# Design review: an antibody Fv against a Sphingobacterium NTF2 family protein

The target is a nuclear transport factor 2 family protein from Sphingobacterium: MKDQIFKLEKAYWTGMENHDLETVTNLTYFPCVLASKNGPRIMTEDDFKKVFEQAEGMEMKVNKIDDVKFHNASDEVAVIAYRIELMHKVKGEEVISKCACSSTWLKIENTWKCIQHAEADIELE

The starting design, numbered sequentially along each chain, is: VH: EVQLVESGGGLVQPDGSLRLSCAVSGYSLDDGRTWNWIRQTPGKGLEWVASVNSKGETYYNPSVKGRITISRDGSKNTFYLQMNSLRAEDTAVYYCAKLPLLSSSHPEDVWGQGTLVTVSS VL: DIQLTQSPSSLSASVGDRVTITCRASKSLEFGWVSYLNWYQQKPGRAPKLLIYAESILQSGVPSRFSGSGSGTHFTLTISSLQPEDFATYYCQQIFGDTGTFGQGTKVEIK

Here is the predicted structure of the unmutated complex.
Amino acid sequence: MKDQIFKLEKAYWTGMENHDLETVTNLTYFPCVLASKNGPRIMTEDDFKKVFEQAEGMEMKVNKIDDVKFHNASDEVAVIAYRIELMHKVKGEEVISKCACSSTWLKIENTWKCIQHAEADIELE
Amino acid sequence: EVQLVESGGGLVQPDGSLRLSCAVSGYSLDDGRTWNWIRQTPGKGLEWVASVNSKGETYYNPSVKGRITISRDGSKNTFYLQMNSLRAEDTAVYYCAKLPLLSSSHPEDVWGQGTLVTVSS
Amino acid sequence: DIQLTQSPSSLSASVGDRVTITCRASKSLEFGWVSYLNWYQQKPGRAPKLLIYAESILQSGVPSRFSGSGSGTHFTLTISSLQPEDFATYYCQQIFGDTGTFGQGTKVEIK
């Protein structure tokens, strides 16, 4: 289960890197609960599409994901936490950000979907 | 100590050309992230003009694209602003600057003292 | 093109007052949990000086009475207790994507 959920989490990030709205929306249960330094938010599918549209032209890559923690509350509920390092481009120059993340996955009709994501301790390098 | 010194400002006729230079000392252009030209007109505040990155890629304010070119020469540790087809609205104090990227390495901004460009009518 | 609008254009305040300057962006400046917004101070006859980068990170050597906050399209610069040396014009700047647009500036005058 840990390896399965971690693969899903990575597939979610790969979808974000590639601006692949279809893949990311298929991995998400809406409404999805988010928490970040900007406060808590409940995101509908339409809200999520708007975020993707506003990010058009921006480039981000996942450099690594490590320090993975995992907890399955049941056969249908899993929580993963990890550190992630992202590369952003600002006028063609690479800028590194690091963050602690957590996601909750729920098994619905034999398909795992992300129902919650949180981000903390953002560092810029 | 890192220092930036502008030169090449002065009086120029409309439709004329002028080349500004920014000499960098105490720091290598090749180690910097972005090198910038910022101008300021009396009463109008700051306007970003152009940037060049460590790879030599250039970025321009749309208002000056086609008339103004930024370039760099790592062997002279100097970067430039070539200004062509000058207009009255190009009259300004021109600053060169090493400006921060969004980095946790505590980037420091360094500015020149500015050079005045006056386009006479 | 991203436009930045500062408010107010100018203000007068007494020493010790709390001063808040706002910057509104025409599109969200947030990407990957980073806000692409800087704040500068400029005194008459001088080059600008960076105060805050990435919305809220205080530049080294800047007094702790300066702080930045905001989200998405709305950003604030706060001076918690205005000092005589804080007489200056303040600018926000976005570095989202390939541009570097400045706001029009806010002039702060000490009564």
């Amino acid at each position: 289960m840990k390896d399965q959920i971690f693969k899903l989490e990575k597939a979610y990030w790969t979808g974000m890197e590639n601006h692949d709205l279809e893949t990311v929306t298929n991995l998400t249960y809406f409404p999805c609960v988010l928490a970040s330094k900007n406060g808590p938010r409940i995101m509908t599918e339409d809200d999520f599409k708007k975020v993707f549209e506003q990010a058009e032209g921006m480039e981000m890559k996942v450099n690594k994901i490590d320090d993975v923690k995992f907890h399955n509350a049941s056969d249908e509920v899993a929580v993963i936490a990890y550190r992630i390092e992202l590369m952003h481009k600002v006028k063609g120059e690479e800028v590194i950000s690091k963050c602690a993340c957590s996601s909750t996955w729920l098994k619905i009709e034999n398909t795992w979907k992300c129902i919650q994501h949180a981000e903390a301790d953002i560092e810029l390098e | 100590e890192v220092q930036l010194v502008e030169s090449g400002g002065g009086l120029v006729q409309p439709d004329g050309s002028l080349r500004l230079s920014c000499a960098v000392s105490g720091y290598s252009l090749d180690d910097g992230r972005t090198w910038n030209w910022i101008r300021q007109t009396p009463g109008k505040g700051l306007e970003w003009v152009a940037s060049v990155n460590s790879k030599g890629e250039t970025y321009y304010n749309p208002s000056v694209k086609g008339r103004i070119t930024i370039s760099r020469d790592g062997s002279k540790n100097t970067f430039y602003l070539q200004m062509n087809s000058l207009r009255a609205e190009d009259t300004a104090v021109y600053y060169c600057a090493k400006l921060p990227l969004l980095s946790s390495s505590h980037p420091e901004d360094v500015w020149g003292q500015g050079t005045l460009v006056t386009v006479s009518s | 093109d991203i436009q930045l609008t500062q408010s107010p254009s100018s203000l007068s305040a007494s020493v010790g007052d709390r001063v808040t300057i706002t910057c509104r962006a025409s599109k969200s400046l947030e990407f990957g949990w980073v806000s692409y917004l800087n704040w500068y101070q400029q005194k008459p006859g001088r080059a600008p000086k960076l105060l805050i980068y990435a919305e809220s990170i205080l530049q080294s050597g800047v007094p702790s009475r300066f702080s930045g906050s905001g989200s998405g399209t709305h950003f604030t610069l706060t001076i918690s207790s205005l000092q005589p040396e804080d007489f200056a014009t303040y600018y926000c700047q976005q570095i989202f994507g390939d541009t570097g647009t400045f706001g029009q500036g806010t002039k702060v005058e000490i009564k």

All structures and binding changes described here are computed predictions, not experimental observations.

## The target loop around K91 and E93

Should the binder carry VH R33H, its predicted affinity falls far below that of the starting design. In CDR-H1, the arginine lies against target E93, forms a salt bridge with it and hydrogen-bonds to the backbone of target E94. The histidine variant cannot be placed reliably on the target, so there are no new contacts to explain the loss. The starting design remains the working design.

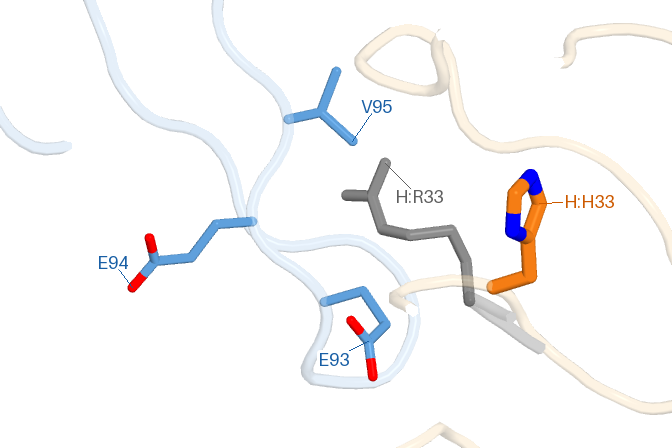
VH R33H, laid onto the starting pose near target E93, E94 and V95, with the old side chain gray, the new one orange and target residues blue. These views use one predicted model apiece and draw its polar contacts as dashes; the discussion ignores those that don't recur across predictions.

The next trial is VL G100R, and the predicted verdict is strongly destabilizing for binding. This CDR-L3 glycine only grazes target K91, and the arginine variant has no dependable binding geometry. A bulky positive side chain beside a lysine plausibly brings repulsion or crowding. The substitution is dropped.

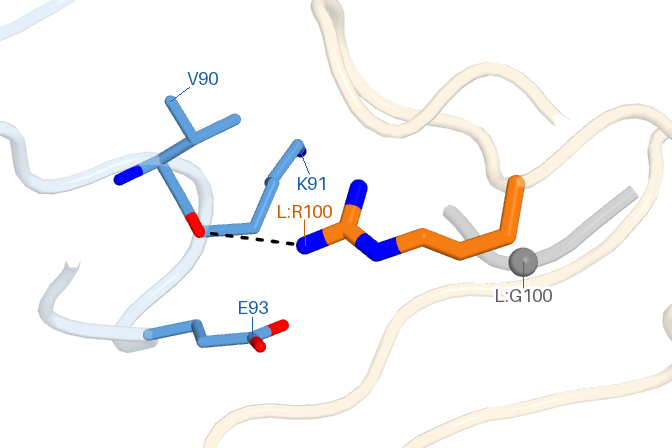
VL G100R, shown with target V90, K91 and E93.

## CDR-L1, CDR-H1 and their neighbours

The predicted effect of VH R33G + VL G32A + VL W33F on binding, judged against the working design, is a large improvement. VL W33 in CDR-L1 occupies a mostly hydrophobic pocket formed by target W13, I84, L86, C99, E119 and I122. Phenylalanine gives up the hydrogen bond to target E119, but keeps that packing and also reaches target C101. Where VL G32 skims target H88, alanine rests against it and makes a backbone hydrogen bond to target S97.

VH G33 loses the arginine's interactions and hardly meets target E93, so that salt bridge appears dispensable here. Elsewhere, VH T34 gains contact with target K91 and VL S35 hydrogen-bonds to target K37, while VL Y36 leaves target M58. A better seated CDR-L1 may explain the gain, though no substitution can be credited individually. All three enter the working design.

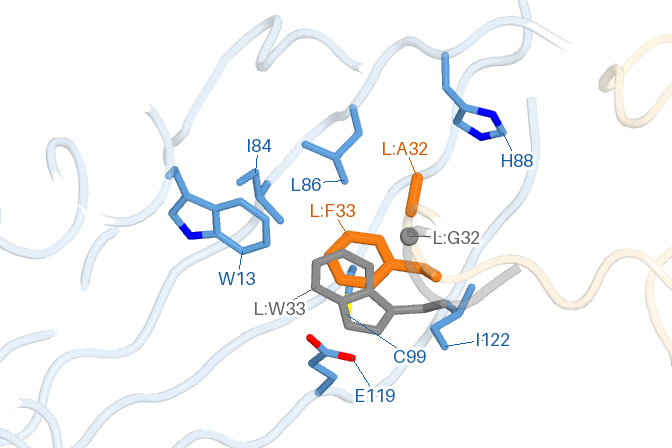
VL W33F + VL G32A among target W13, I84, L86, H88, C99, E119 and I122.

Computed affinity following VH P100D + VL E30Y + VL S35D turns out about the same. VH position 100, in CDR-H3, makes no lasting target contact as either residue. In CDR-L1, VL E30 hydrogen-bonds to target N38 but sits near the like charge of target E119; tyrosine hydrogen-bonds to that glutamate and lies along target K37 and N38. VL S35D turns a hydrogen bond with target K37 into a salt bridge. Some VH contacts with target K91 and E93 disappear, so gains and losses may cancel. None of the substitutions is kept.

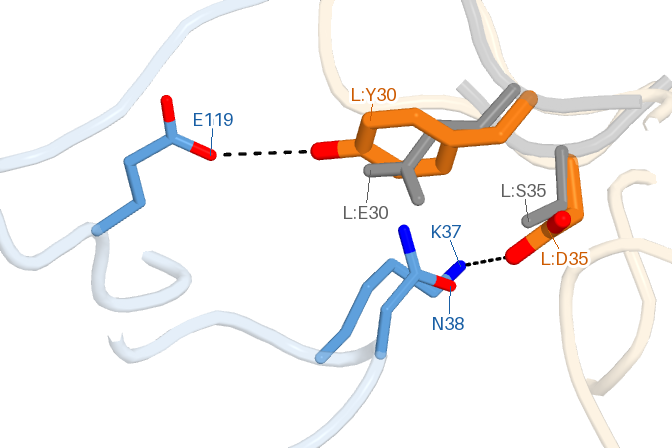
VL E30Y + VL S35D, shown with target K37, N38 and E119.

According to the prediction, VH T34L makes the binder better at holding the target. Both residues at this CDR-H1 position touch target K91, and leucine may better suit the hydrocarbon stem of the lysine. VL Y36 also regains target M58, and VH K55 is no longer close to the like charge of target K89, so the benefit could be partly indirect. The leucine is carried forward.

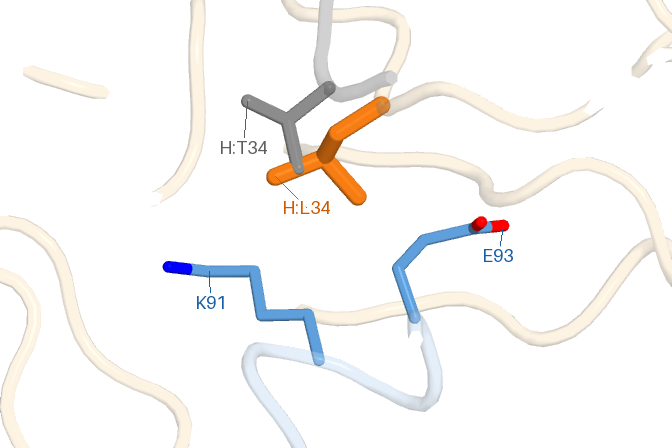
VH T34L beside target K91 and E93.

## CDR-H3 and the surfaces around CDR-L1

Should the binder carry VH S103N + VL E30F + VL G97V, its affinity is expected to fall sharply. VH S103 in CDR-H3 hydrogen-bonds to the backbone of target E125, whereas asparagine only brushes target V95. VL F30 exchanges the glutamate's hydrogen bond to target N38 for packing against target K37 and N38. In CDR-L3, VL V97 loses the glycine's faint contact with target M58 and K91. CDR-L1 also lets go of target I122 and L124. This trial alone cannot apportion the loss, and the working design stands.

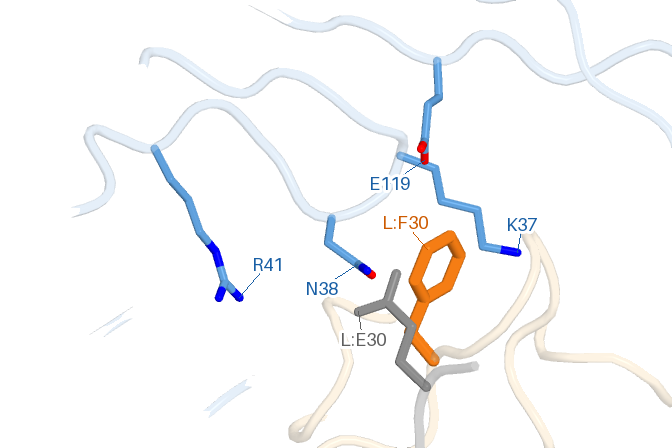
VL E30F, shown with target K37, N38, R41 and E119.

For VH S54G + VL F31N + VL Y36W, the computed verdict is a large loss of binding. VH S54 in CDR-H2 hydrogen-bonds to target E93 through both backbone and side chain. VL F31 covers target A55, M58, E59, M60 and H88, while VL Y36 touches target M58 and H88 and hydrogen-bonds to the histidine. The variant yields no trustworthy arrangement of the complex. Removing a hydroxyl, replacing a ring with a small amide and enlarging another ring could each contribute. All are set aside.

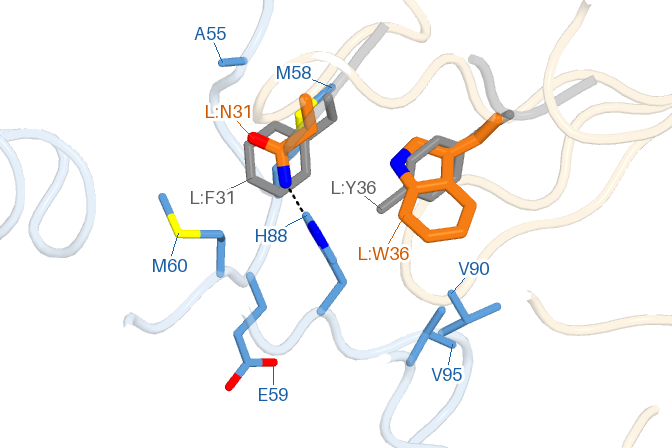
VL F31N + VL Y36W near target A55, M58, E59, M60, H88, V90 and V95.

Against the working design, the modelled effect of VH S103Y is a steep reduction in binding. Tyrosine gives up the serine's bond to the target E125 backbone, instead lying against target I96 and S97 and hydrogen-bonding to target D121. Meanwhile VL A32 loses target H88 and S97, and VL F33 loses target I84. The large ring seems to make its contacts at the expense of CDR-L1, and it is not adopted.

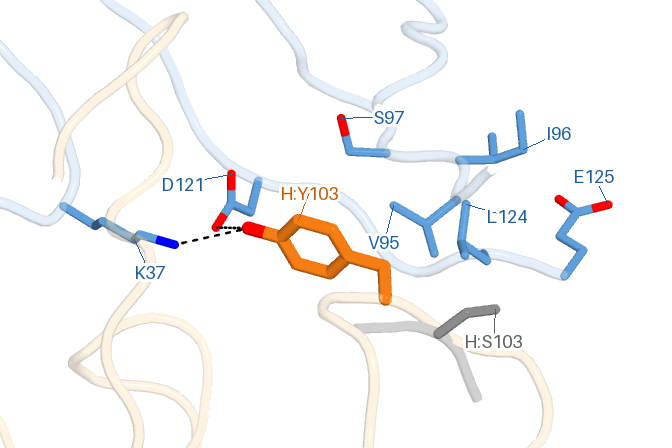
VH S103Y, shown with target residues including I96, S97, D121 and E125.

Predicted affinity following VL F33K turns out much lower. Lysine forms a salt bridge with target E119 and still touches target L86 and C99, but loses the ring's contacts with target W13, I84, C101 and I122. The ion pair probably cannot repay the cost of placing a charge in a largely nonpolar pocket and leaving it poorly filled. Phenylalanine stays.

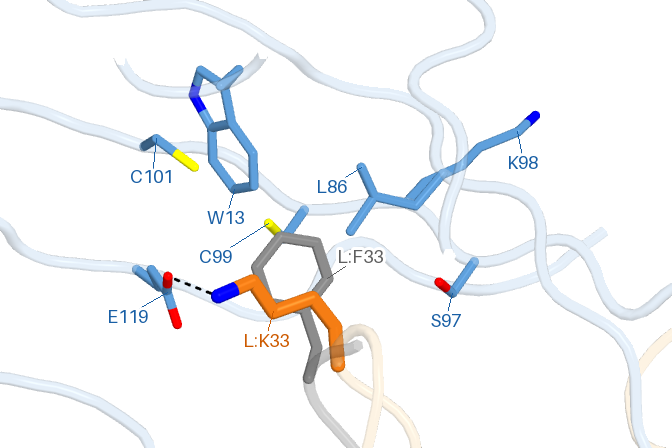
VL F33K among target W13, L86, S97, K98, C99, C101 and E119.

The prediction is that VH S103N alone makes the binder worse at holding the target. Asparagine settles against target V95 and, like tyrosine, forfeits the bond to the target E125 backbone, suggesting that serine's short hydroxyl has the reach this site needs. The loss is smaller than when VL E30F + VL G97V accompany it, which implies that the pair adds harm in that combination. Serine is retained.

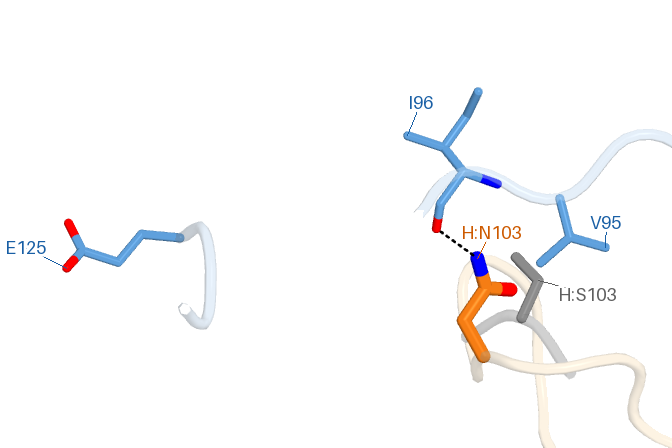
VH S103N, shown with target V95, I96 and E125.

## CDR-L3 and the target surface at K91, H88 and K37

Should the binder carry VL G100D, its predicted affinity rises. Glycine's marginal contact with target K91 becomes a salt bridge. VL T99 loses its backbone hydrogen bond to that lysine, and VL F33 gains contact with target K98. Together with the arginine result in the starting design, this points to charge complementarity at VL position 100. Aspartate joins the working design.

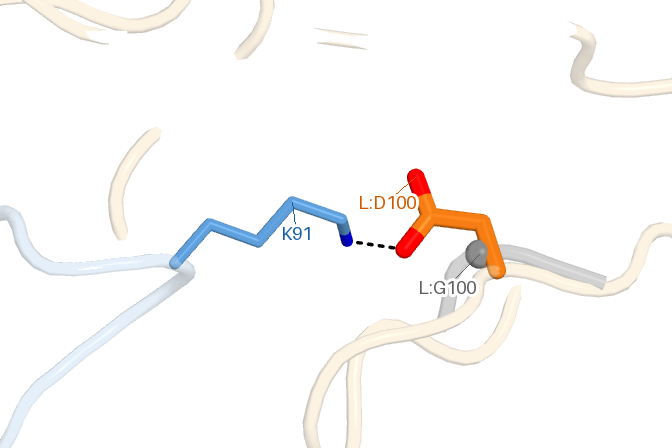
VL G100D beside target K91.

With VL F31G as the change, the modelled verdict is severely weakened binding. The phenyl ring spans target A55, M58, E59, M60 and H88, whereas glycine scarcely reaches target M58. Neighbouring VL A32 loses target H88 and S97, and VH S103 loses target E125, although VH gains other contacts. The ring likely both covers this patch and steadies CDR-L1, which glycine would make more flexible. The substitution is discarded.

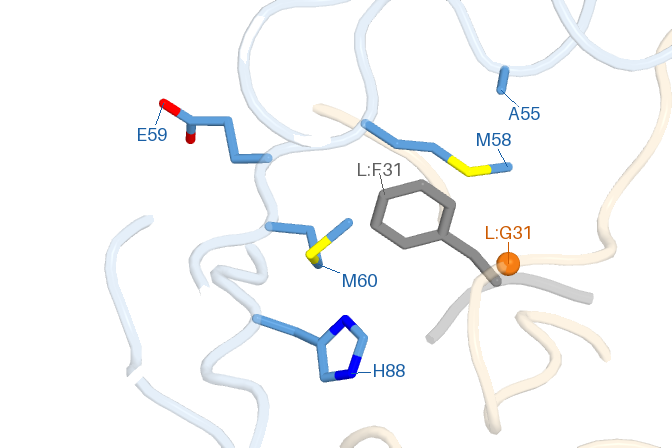
VL F31G, shown with target A55, M58, E59, M60 and H88.

The expected effect of VH E57R + VH Y59F + VL Y36F, relative to the working design, is a large reduction in binding. VH position 57 in CDR-H2 only skims target G92 with either charge. VH F59 still leans on target K91 but lacks the tyrosine's hydrogen bonds to the backbone of target K91 and G92. VL F36 still touches target H88 without hydrogen-bonding to it, and trades target M58 for V90, which VL I95 no longer contacts. The missing hydroxyls are a plausible cause, though neither is tested alone. The working design is unchanged.

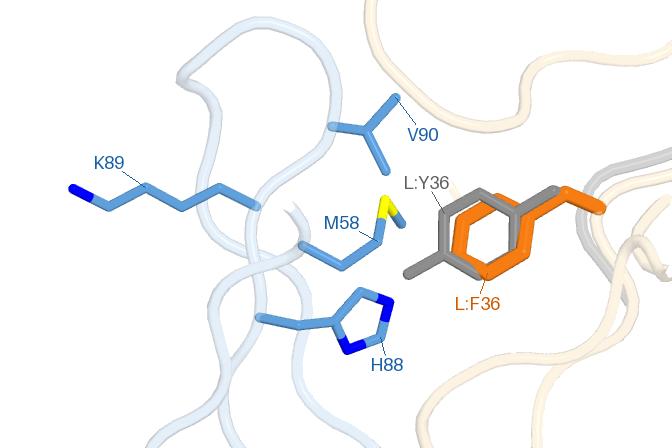
VL Y36F near target M58, H88, K89 and V90.

Computed affinity following VL S35D alone turns out lower. The hydrogen bond to target K37 again becomes a salt bridge, but VL Y36 loses target M58, and VH L102 and VL I95 lose target V90. The ion pair may be worth less than the packing it disturbs. The earlier neutral result with this aspartate involves other substitutions and an older working design, either of which could mask its cost. Serine remains.

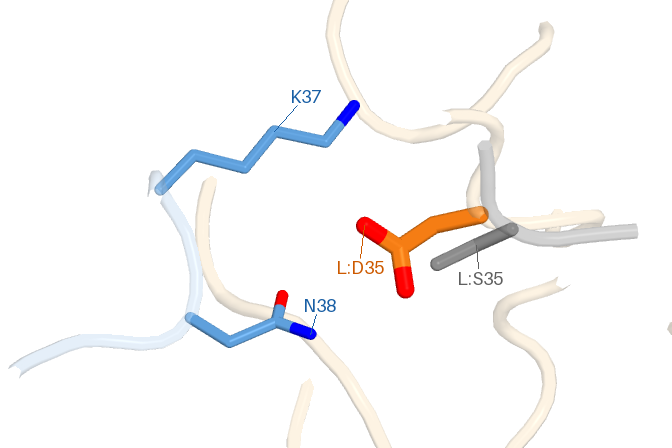
VL S35D beside target K37 and N38.

## The whole interface

The best design carries VH R33G + VH T34L + VL G32A + VL W33F + VL G100D. It is predicted to bind far better than the starting design, with a confidently modelled interface.

Its sequence is: VH: EVQLVESGGGLVQPDGSLRLSCAVSGYSLDDGGLWNWIRQTPGKGLEWVASVNSKGETYYNPSVKGRITISRDGSKNTFYLQMNSLRAEDTAVYYCAKLPLLSSSHPEDVWGQGTLVTVSS VL: DIQLTQSPSSLSASVGDRVTITCRASKSLEFAFVSYLNWYQQKPGRAPKLLIYAESILQSGVPSRFSGSGSGTHFTLTISSLQPEDFATYYCQQIFGDTDTFGQGTKVEIK

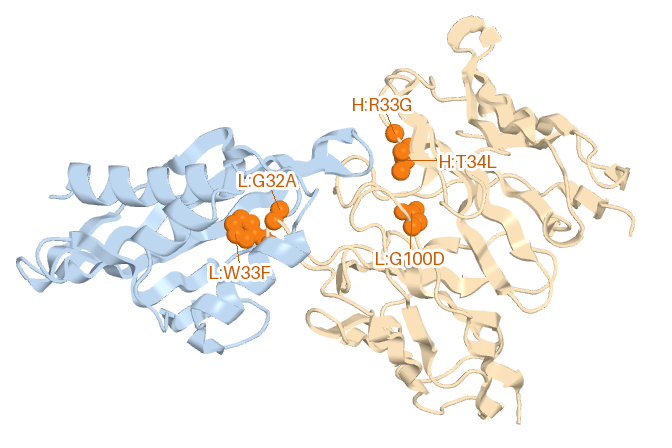
The final complex, with the target pale blue, the binder pale orange and side chains that differ from the start as orange spheres.

The predictions favor aromatic anchors in CDR-L1: VL F33 in the pocket lined by target W13, I84 and L86, and VL F31 across target M58, M60 and H88. Small VL A32 and hydrogen-bonding VL Y36 support them at target H88, although the evidence for these two, and for phenylalanine over tryptophan in the pocket, comes only from combined substitutions.

Around target K91, they favor a nonpolar neighbour at VH L34 and a negative charge at VL D100, with VH Y59 and VH S54 hydrogen-bonding to the same target loop. Short hydroxyl side chains are preferred at VH S103, facing target E125, and VL S35, facing target K37.

They argue against arginine at VL position 100, lysine in the pocket, removing the ring of VL F31, enlarging VH S103 and, less certainly, stripping the hydroxyls from VH Y59 and VL Y36. In these trials, a new salt bridge improves predicted binding only where the surrounding packing survives.